The nanobody covered a largely helical surface, rich in both acidic and basic side chains, on a phage tail assembly protein from Lysinibacillus. All structures and binding effects here were model predictions, and experiments might show otherwise.

Target sequence, possibly a single domain: MGKKEIKQVEVINENRLEKVFNEEGLENVIPLKRPVIFDGETFNEIVLDFEDMTGTDIEKAEAQFNAENPQNSLVMVKEMSKPFLAIVAAKAAKVHVDLIRSLSAPDYAKITTRTSFFLLSGK

Starting nanobody: QVQLVESGGGLVQAGGSLRLSCAASERNFDLLSMGWFRQAPGKEREFVAAINDDGSKTDYADSVKGRFTISRDNNKNTISLQMNSLKPEDTAVYYCAANWGFRDLRNRFVYEHWGQGTQVTVSS

The predicted pose of the binder on its target:
């Protein structure tokens, strides 16, 4: 392996790290342990674009959550509710929420945990 | 729990007009972006028109621009599609769709709610 090949690998790894993590060092590209096929398309990763989200997006996620089950309006800490976090993640990823809910349990947990941290911290 | 029901489809001669309507069962209708899609036999469902939550933004497929007009009435929880100068190639099942505020209104994959469809047939 030449010096040039080592530099290429380092650059690719650095670019992949920047693509995977936001400016605060948090993951915004989540590689899936189990790729999914949704509506004829294969997804190997989920890209969470929280920086493009507005307060209105969160209010609409809340309205969607309440529409799924009337009892959801009573949930006090939605930032800990997996069904709500799936909706917010779907908005950030610009995909149907059913895709998020169809992920393997480890992938779903990672994505909803990342989303919860965004809601609690703004990051 | 969001339900969408289309109406107004039917048979019309080329050059004629139809008005489709879609009623939504959602009290937060004013937070929904809405669209019309259509599917002809053997073809994929394609974008026709969309309107954002407050009606300030509309979008149309090139094939229908100038002939079709989407509108919404947030007091009646409805959207409409006025279809003028109809052509045989407009023949399809037309579907009403809703999403909770995605910005890319042309992308069918972000629409969370769909109606059952209404048949529009344009004869030569």
């Amino acid at each position: 392996m030449g010096k040039k090949e080592i530099k290429q690998v380092e650059v690719i790894n650095e670019n992949r790290l920047e693509k995977v993590f936001n400016e605060e060092g948090l993951e915004n590209v989540i590689p899936l342990k189990r790729p999914v096929i949704f509506d004829g398309e294969t997804f190997n990763e989920i890209v969470l674009d929280f920086e493009d989200m507005t307060g209105t997006d969160i209010e609409k996620a809340e309205a969607q959550f309440n529409a799924e089950n009337p009892q959801n309006s009573l949930v006090m800490v939605k930032e800990m509710s997996k069904p709500f976090l799936a909706i917010v993640a779907a908005k950030a990823a610009k995909v149907h929420v059913d895709l998020i809910r169809s992920l393997s349990a480890p992938d779903y947990a990672k994505i909803t945990t990342r989303t919860s941290f965004f809601l609690l911290s703004g990051k | 729990q969001v339900q969408l029901v289309e109406s107004g489809g039917g048979l019309v001669q080329a050059g004629g007009s139809l008005r489709l309507s879609c009623a939504a069962s959602e009290r937060n209708f004013d937070l929904l972006s809405m669209g019309w899609f259509r599917q002809a036999p053997g073809k994929e469902r394609e974008f026709v028109a969309a309107i954002n939550d407050d009606g300030s933004k509309t979008d149309y497929a090139d094939s229908v621009k100038g002939r079709f007009t989407i509108s919404r009435d947030n007091n009646k929880n409805t959207i409409s599609l006025q279809m003028n100068s109809l052509k045989p190639e407009d023949t399809a099942v037309y579907y009403c769709a809703a999403n909770w505020g995605f910005r890319d209104l042309r992308n069918r994959f972000v629409y969370e709610h769909w109606g059952q469809g209404t048949q529009v047939t344009v004869s030569s």

Numbering ran sequentially along each chain, not by an antibody scheme. Every mutation was in the binder and was made on the parent, the best design up to that point.

L31I, G101V and F102Y were tried together. L31 in CDR1 had rested on target K60, while in CDR3, G101 had grazed target D57, K60 and K91, and F102 had lain against target A90, K91 and K94. The variant was predicted to reduce affinity greatly. No reliable pose emerged, though valine may have crowded the glycine's site.

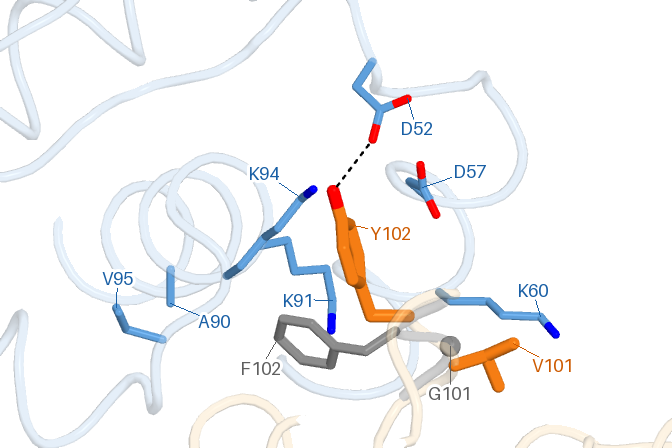
F102Y and G101V near target K60, K91 and K94, with old side chains gray, new ones orange and target residues blue. Here and below, any dashes link polar atoms that lie close in one sampled model; the text goes by what most predictions agree on, which may be fewer bonds.

D53N and R103K altered two charged anchors: D53 in CDR2 had paired with target K60, and R103 in CDR3 with target D52 and D57. The modelled effect on binding was strongly detrimental, and the pose was uncertain. Lysine keeps its charge and asparagine does not, making D53N the likelier cause.

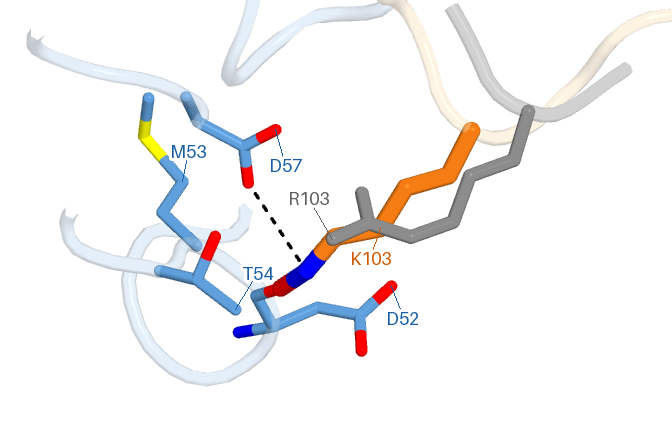
R103K beside target D52 and D57.

G101K, F102I and F109Y all fell in CDR3, at the glycine near target K60 and K91, the ring against target A90, K91 and K94, and the ring on target D39. The prediction was highly unfavorable, with no dependable pose. A lysine at 101 might have been repelled by the target's lysines.

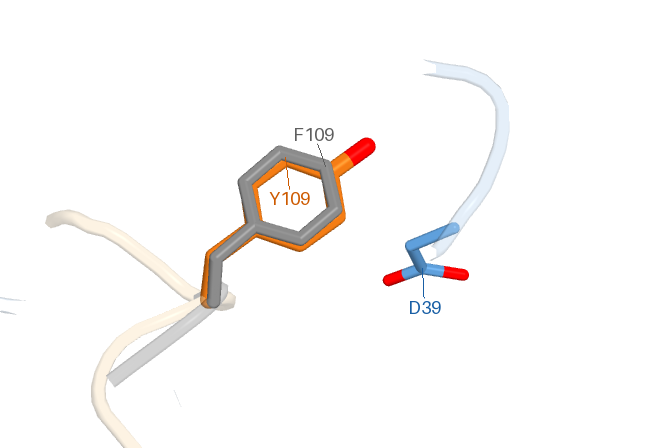
F109Y near target D39, overlaid on the parent's pose.

F102Q alone replaced the ring lying against target A90, K91 and K94. In the modelled complex, this enhanced affinity. Q102 touched only target K91, but binder N107 gained a hydrogen bond to the target K94 backbone, V110 met that lysine, and F109 reached target F43. Removing the ring probably let CDR3 settle differently. This variant became the parent.

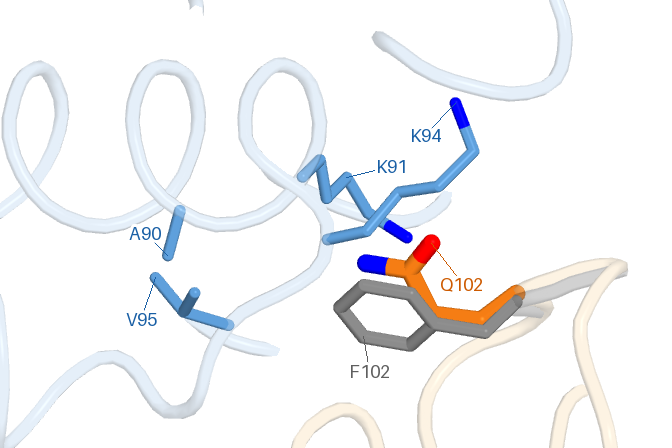
F102Q beside target A90, K91 and K94.

Q102D, R103K and E112D followed in CDR3. Q102 had touched target K91, R103 had bonded to target D57 and the D52 backbone, and E112 had contacted target Q64 and H96. The predicted effect on binding was favorable. D102 formed a salt bridge with target K60, K103 kept the one to target D57, and D112 bonded to target Q64 and K91, although binder W100 lost its backbone bond to the latter. Better charge pairing plausibly helped, and all three mutations were carried forward.

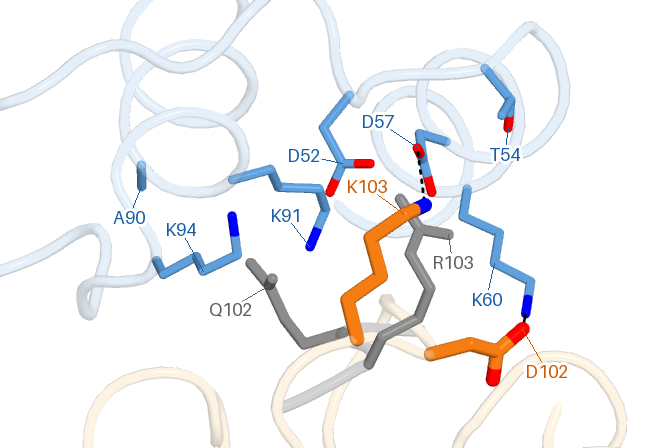
R103K and Q102D among target D52, D57, K60 and K91.

R108Y and F109Y changed CDR3 neighbors. R108 had formed a salt bridge with target D39, and F109 had nestled against target F38, E41 and F43. The model rated the pair as highly unfavorable for binding. Y108 hydrogen-bonded to target D39, and Y109 kept its packing while adding bonds to target F38 and E41. These apparently could not replace the lost charge pair.

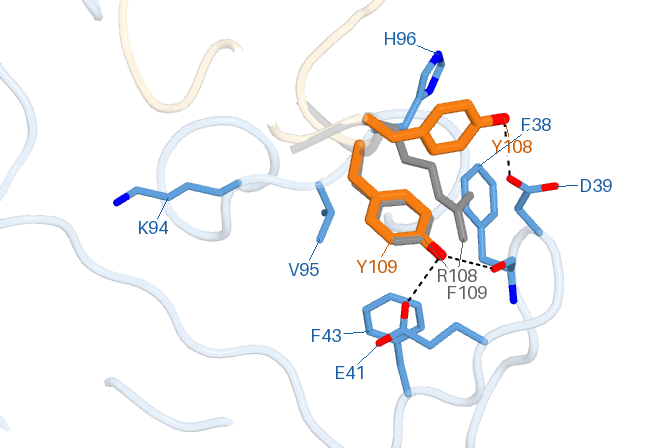
F109Y and R108Y near target F38, D39, E41 and F43.

W100L, F109H and D112N affected the CDR3 tryptophan on target A63, Q64 and A67, the ring on target F38, E41 and F43, and the aspartate bonded to target Q64, K91 and H96. A large loss of affinity was predicted, and the binder could not be placed reliably. Weakening two aromatic contacts at once may have been too much.

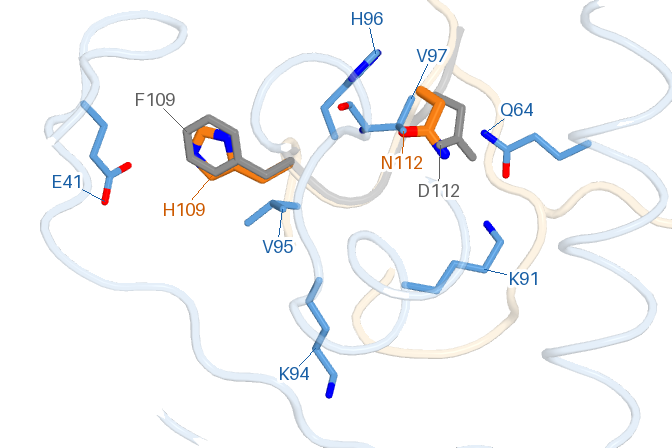
F109H and D112N near target E41, Q64 and H96, overlaid on the parent's pose.

V110R alone changed the CDR3 valine resting on target K94. Its computed effect on binding was severely detrimental, leaving no trustworthy pose. A long, positive side chain probably suited neither the space nor the charge beside that lysine.

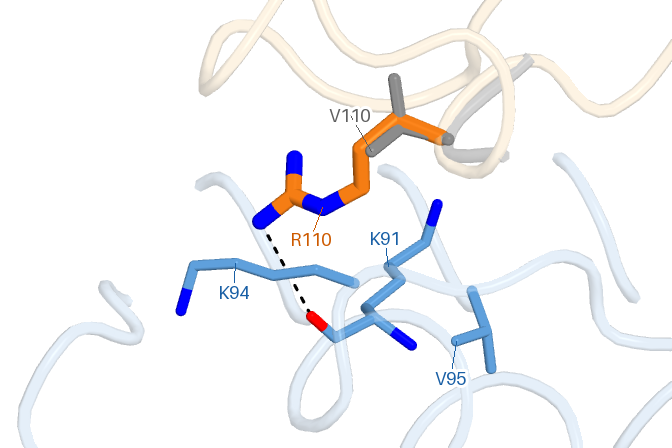
V110R beside target K91, K94 and V95.

W100R, F109I and Y111S removed three CDR3 aromatics. W100 had covered target A63, Q64 and A67, F109 had met target F38, E41 and F43, and Y111 had only brushed target H96. The binding prediction was very unfavorable, and no convincing pose was found. Lost packing and a new positive charge near target K60 and K91 were both plausible causes.

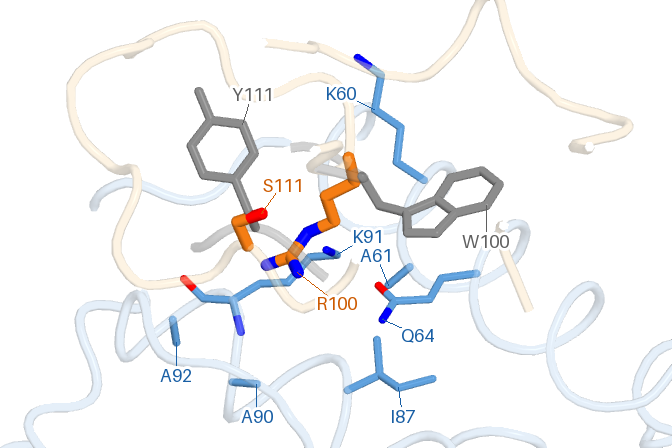
W100R and Y111S near target K60, Q64 and K91, overlaid on the parent's pose.

L31P, W100F and R108F were combined next. The L31 backbone had hydrogen-bonded to target K60, W100 had lain on the helix around target Q64, and R108 had paired with target D39. The variant was expected to lower affinity sharply, and its pose was unresolved. Proline restricts the backbone, phenylalanine covers less than tryptophan, and position 108 lost its charge, so any of the three could have contributed.

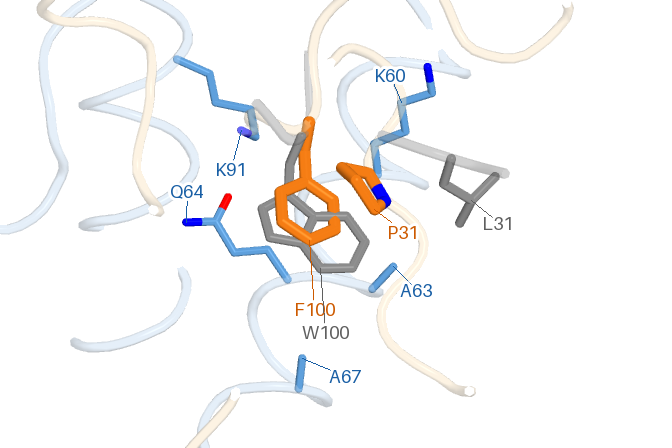
W100F and L31P near target K60, A63 and Q64, overlaid on the parent's pose.

K103Y and R108G replaced the residues that had formed salt bridges with target D57 and D39, respectively. The modelled effect on binding was strongly detrimental. The binder shifted: Y103 lay on target K94, V95 and H96, G108 made no lasting contact, and binder D104 left target K94 for the like-charged D39. The two cations had probably helped hold CDR3 in register.

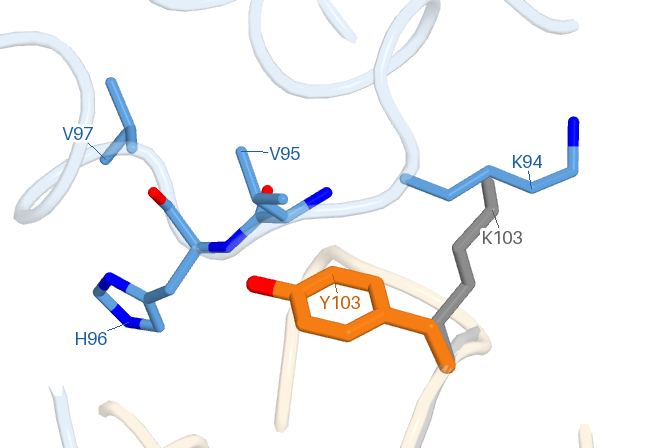
K103Y near target K94, V95 and H96, with the parent overlaid on the variant's pose.

R108T, V110K and D112K changed the partners of target D39, K94 and K91, respectively. The prediction for binding was deeply unfavorable, with no credible pose. Two salt bridges were given up and two lysines introduced near the target's own, so poor charge matching was a likely reason.

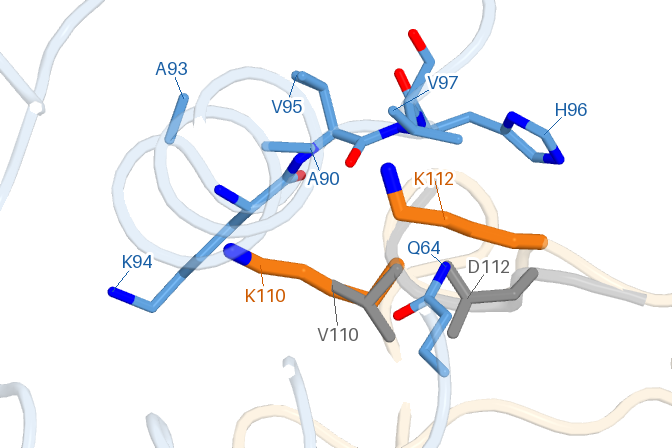
D112K and V110K near target Q64, K94 and H96, overlaid on the parent's pose.

L31Q and D112Q each introduced glutamine. The L31 backbone had bonded to target K60, and D112 to target Q64, K91 and H96. This variant was predicted to enhance affinity. Q31 kept the backbone bond. Q112 gave up the salt bridge but packed against target Q64 and H96 and added hydrogen bonds to the target V95 and V97 backbone, while binder W100 regained its bond to target K91. An amide can donate to backbone carbonyls, as a carboxylate cannot, which may explain the gain, though neither mutation was tried alone. Both entered the parent.

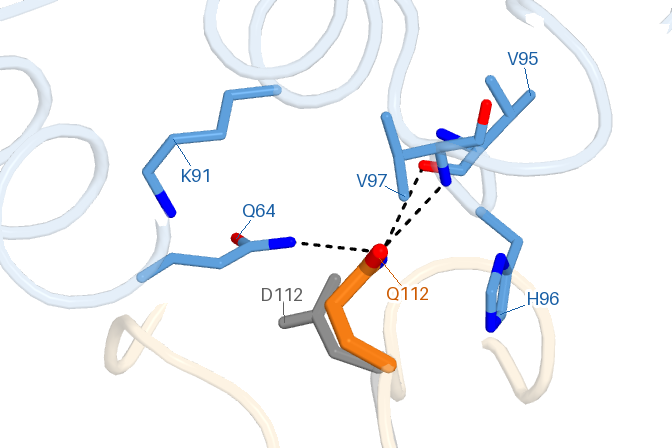
D112Q among target Q64, V95, H96 and V97.

E26D, G101R and D104E came next. E26 in CDR1 had skimmed target A67, G101 had sat near target K60 and K91, and D104 in CDR3 had formed a salt bridge with target K94. The computed effect on binding was heavily detrimental, and the pose was unreliable. Both acid swaps kept their charge, so arginine's bulk and charge between two lysines seemed the likeliest problem.

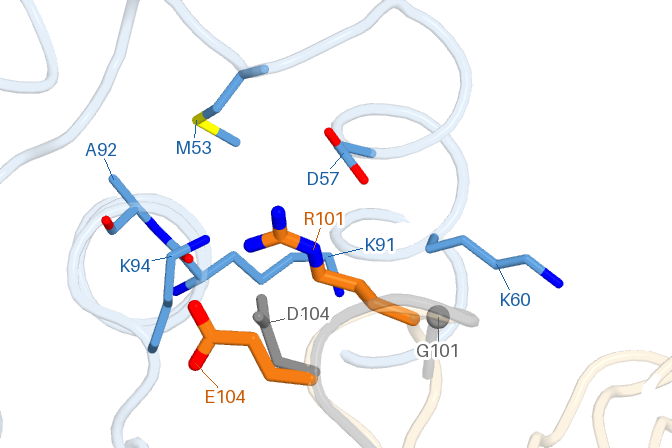
G101R and D104E near target K60, K91 and K94, overlaid on the parent's pose.

E26G alone removed the side chain that had skimmed target A67. The model put its effect on binding at roughly nil. G26 made no persistent contact, and binder W100 and Q112 lost some packing. Position 26 appeared peripheral, and the parent was retained.

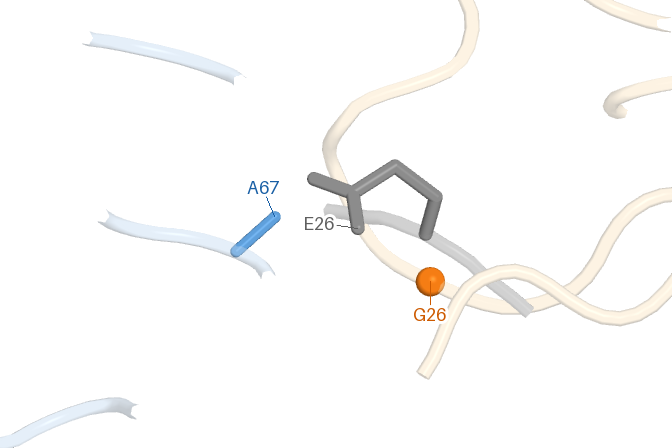
E26G near target A67.

Q31Y changed the residue whose backbone had bonded to target K60. In the modelled complex, it was about neutral for affinity. Y31 kept that bond and leaned on target K60 and A63, and binder D102 paired with target K60. However, binder W100 lost touch with that lysine and Q112 with target Q64. Gains and losses seemingly cancelled, and the parent stood.

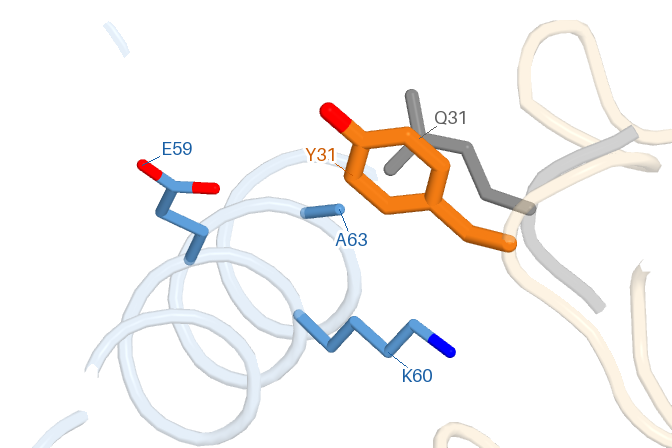
Q31Y beside target E59, K60 and A63.

E26S, G101A and R108H altered the light contact with target A67, the glycine near target K60 and K91, and the salt bridge to target D39. The predicted effect on binding was detrimental. S26 held no contact, A101 still only grazed the target, and binder Q112 let go of target Q64. H108 hydrogen-bonded to target D39, but a mostly uncharged histidine was probably a weak substitute for arginine.

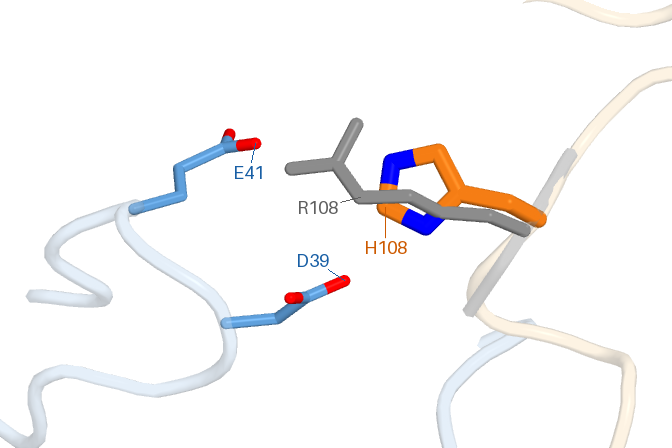
R108H near target D39 and E41.

R108W and F109I replaced the arginine paired with target D39 and the ring against target F38, D39, E41 and F43. The binding prediction was very unfavorable. W108 lay on target F38 and D39 without a salt bridge, I109 touched target F38, F43 and V95, and binder N107 and Q112 each lost a hydrogen bond. Nonpolar packing apparently did not make up for the missing polar contacts.

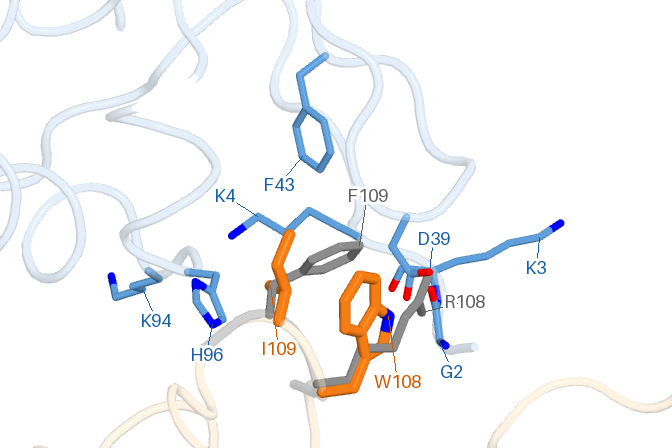
F109I and R108W near target D39, F43 and H96.

The best design overall was the L31Q and D112Q variant, which differed from the start by L31Q, F102D, R103K and E112Q. It had a confidently modelled interface and was predicted to bind far better than the starting nanobody.

Final sequence: QVQLVESGGGLVQAGGSLRLSCAASERNFDQLSMGWFRQAPGKEREFVAAINDDGSKTDYADSVKGRFTISRDNNKNTISLQMNSLKPEDTAVYYCAANWGDKDLRNRFVYQHWGQGTQVTVSS

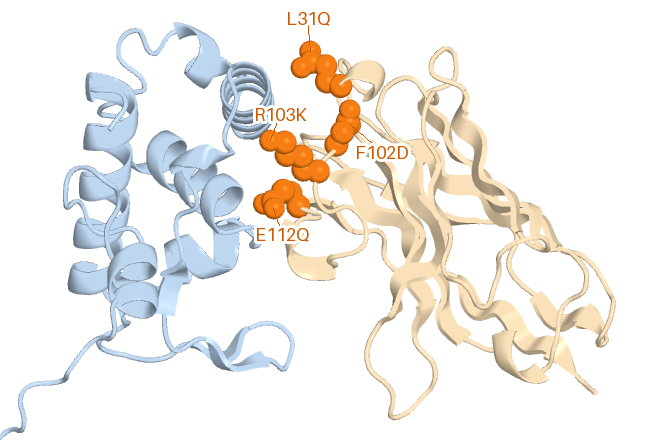
The final complex, with the target pale blue, the binder pale orange and side chains differing from the start as orange spheres.

The predictions favored an interface carried by CDR3, with charges matched to the target: cations at binder 103 and 108 for target D57 and D39, and acids at binder 53 and 104 for target K60 and K94. They favored tryptophan at 100 on the helix around target Q64, phenylalanine at 109 against target F38 and F43, and glutamine at 112 facing the backbone of target V95 to V97. Binder 102 did better with a polar side chain than with phenylalanine, and small residues suited 101 and 110, while 26 and 31 allowed some variation.

The changes to avoid were positive charges beside the target's lysines, bulk at 101, loss of R108 and replacement of W100 or F109. Only V110R showed such a predicted penalty by itself, so the other warnings rested on combined mutations.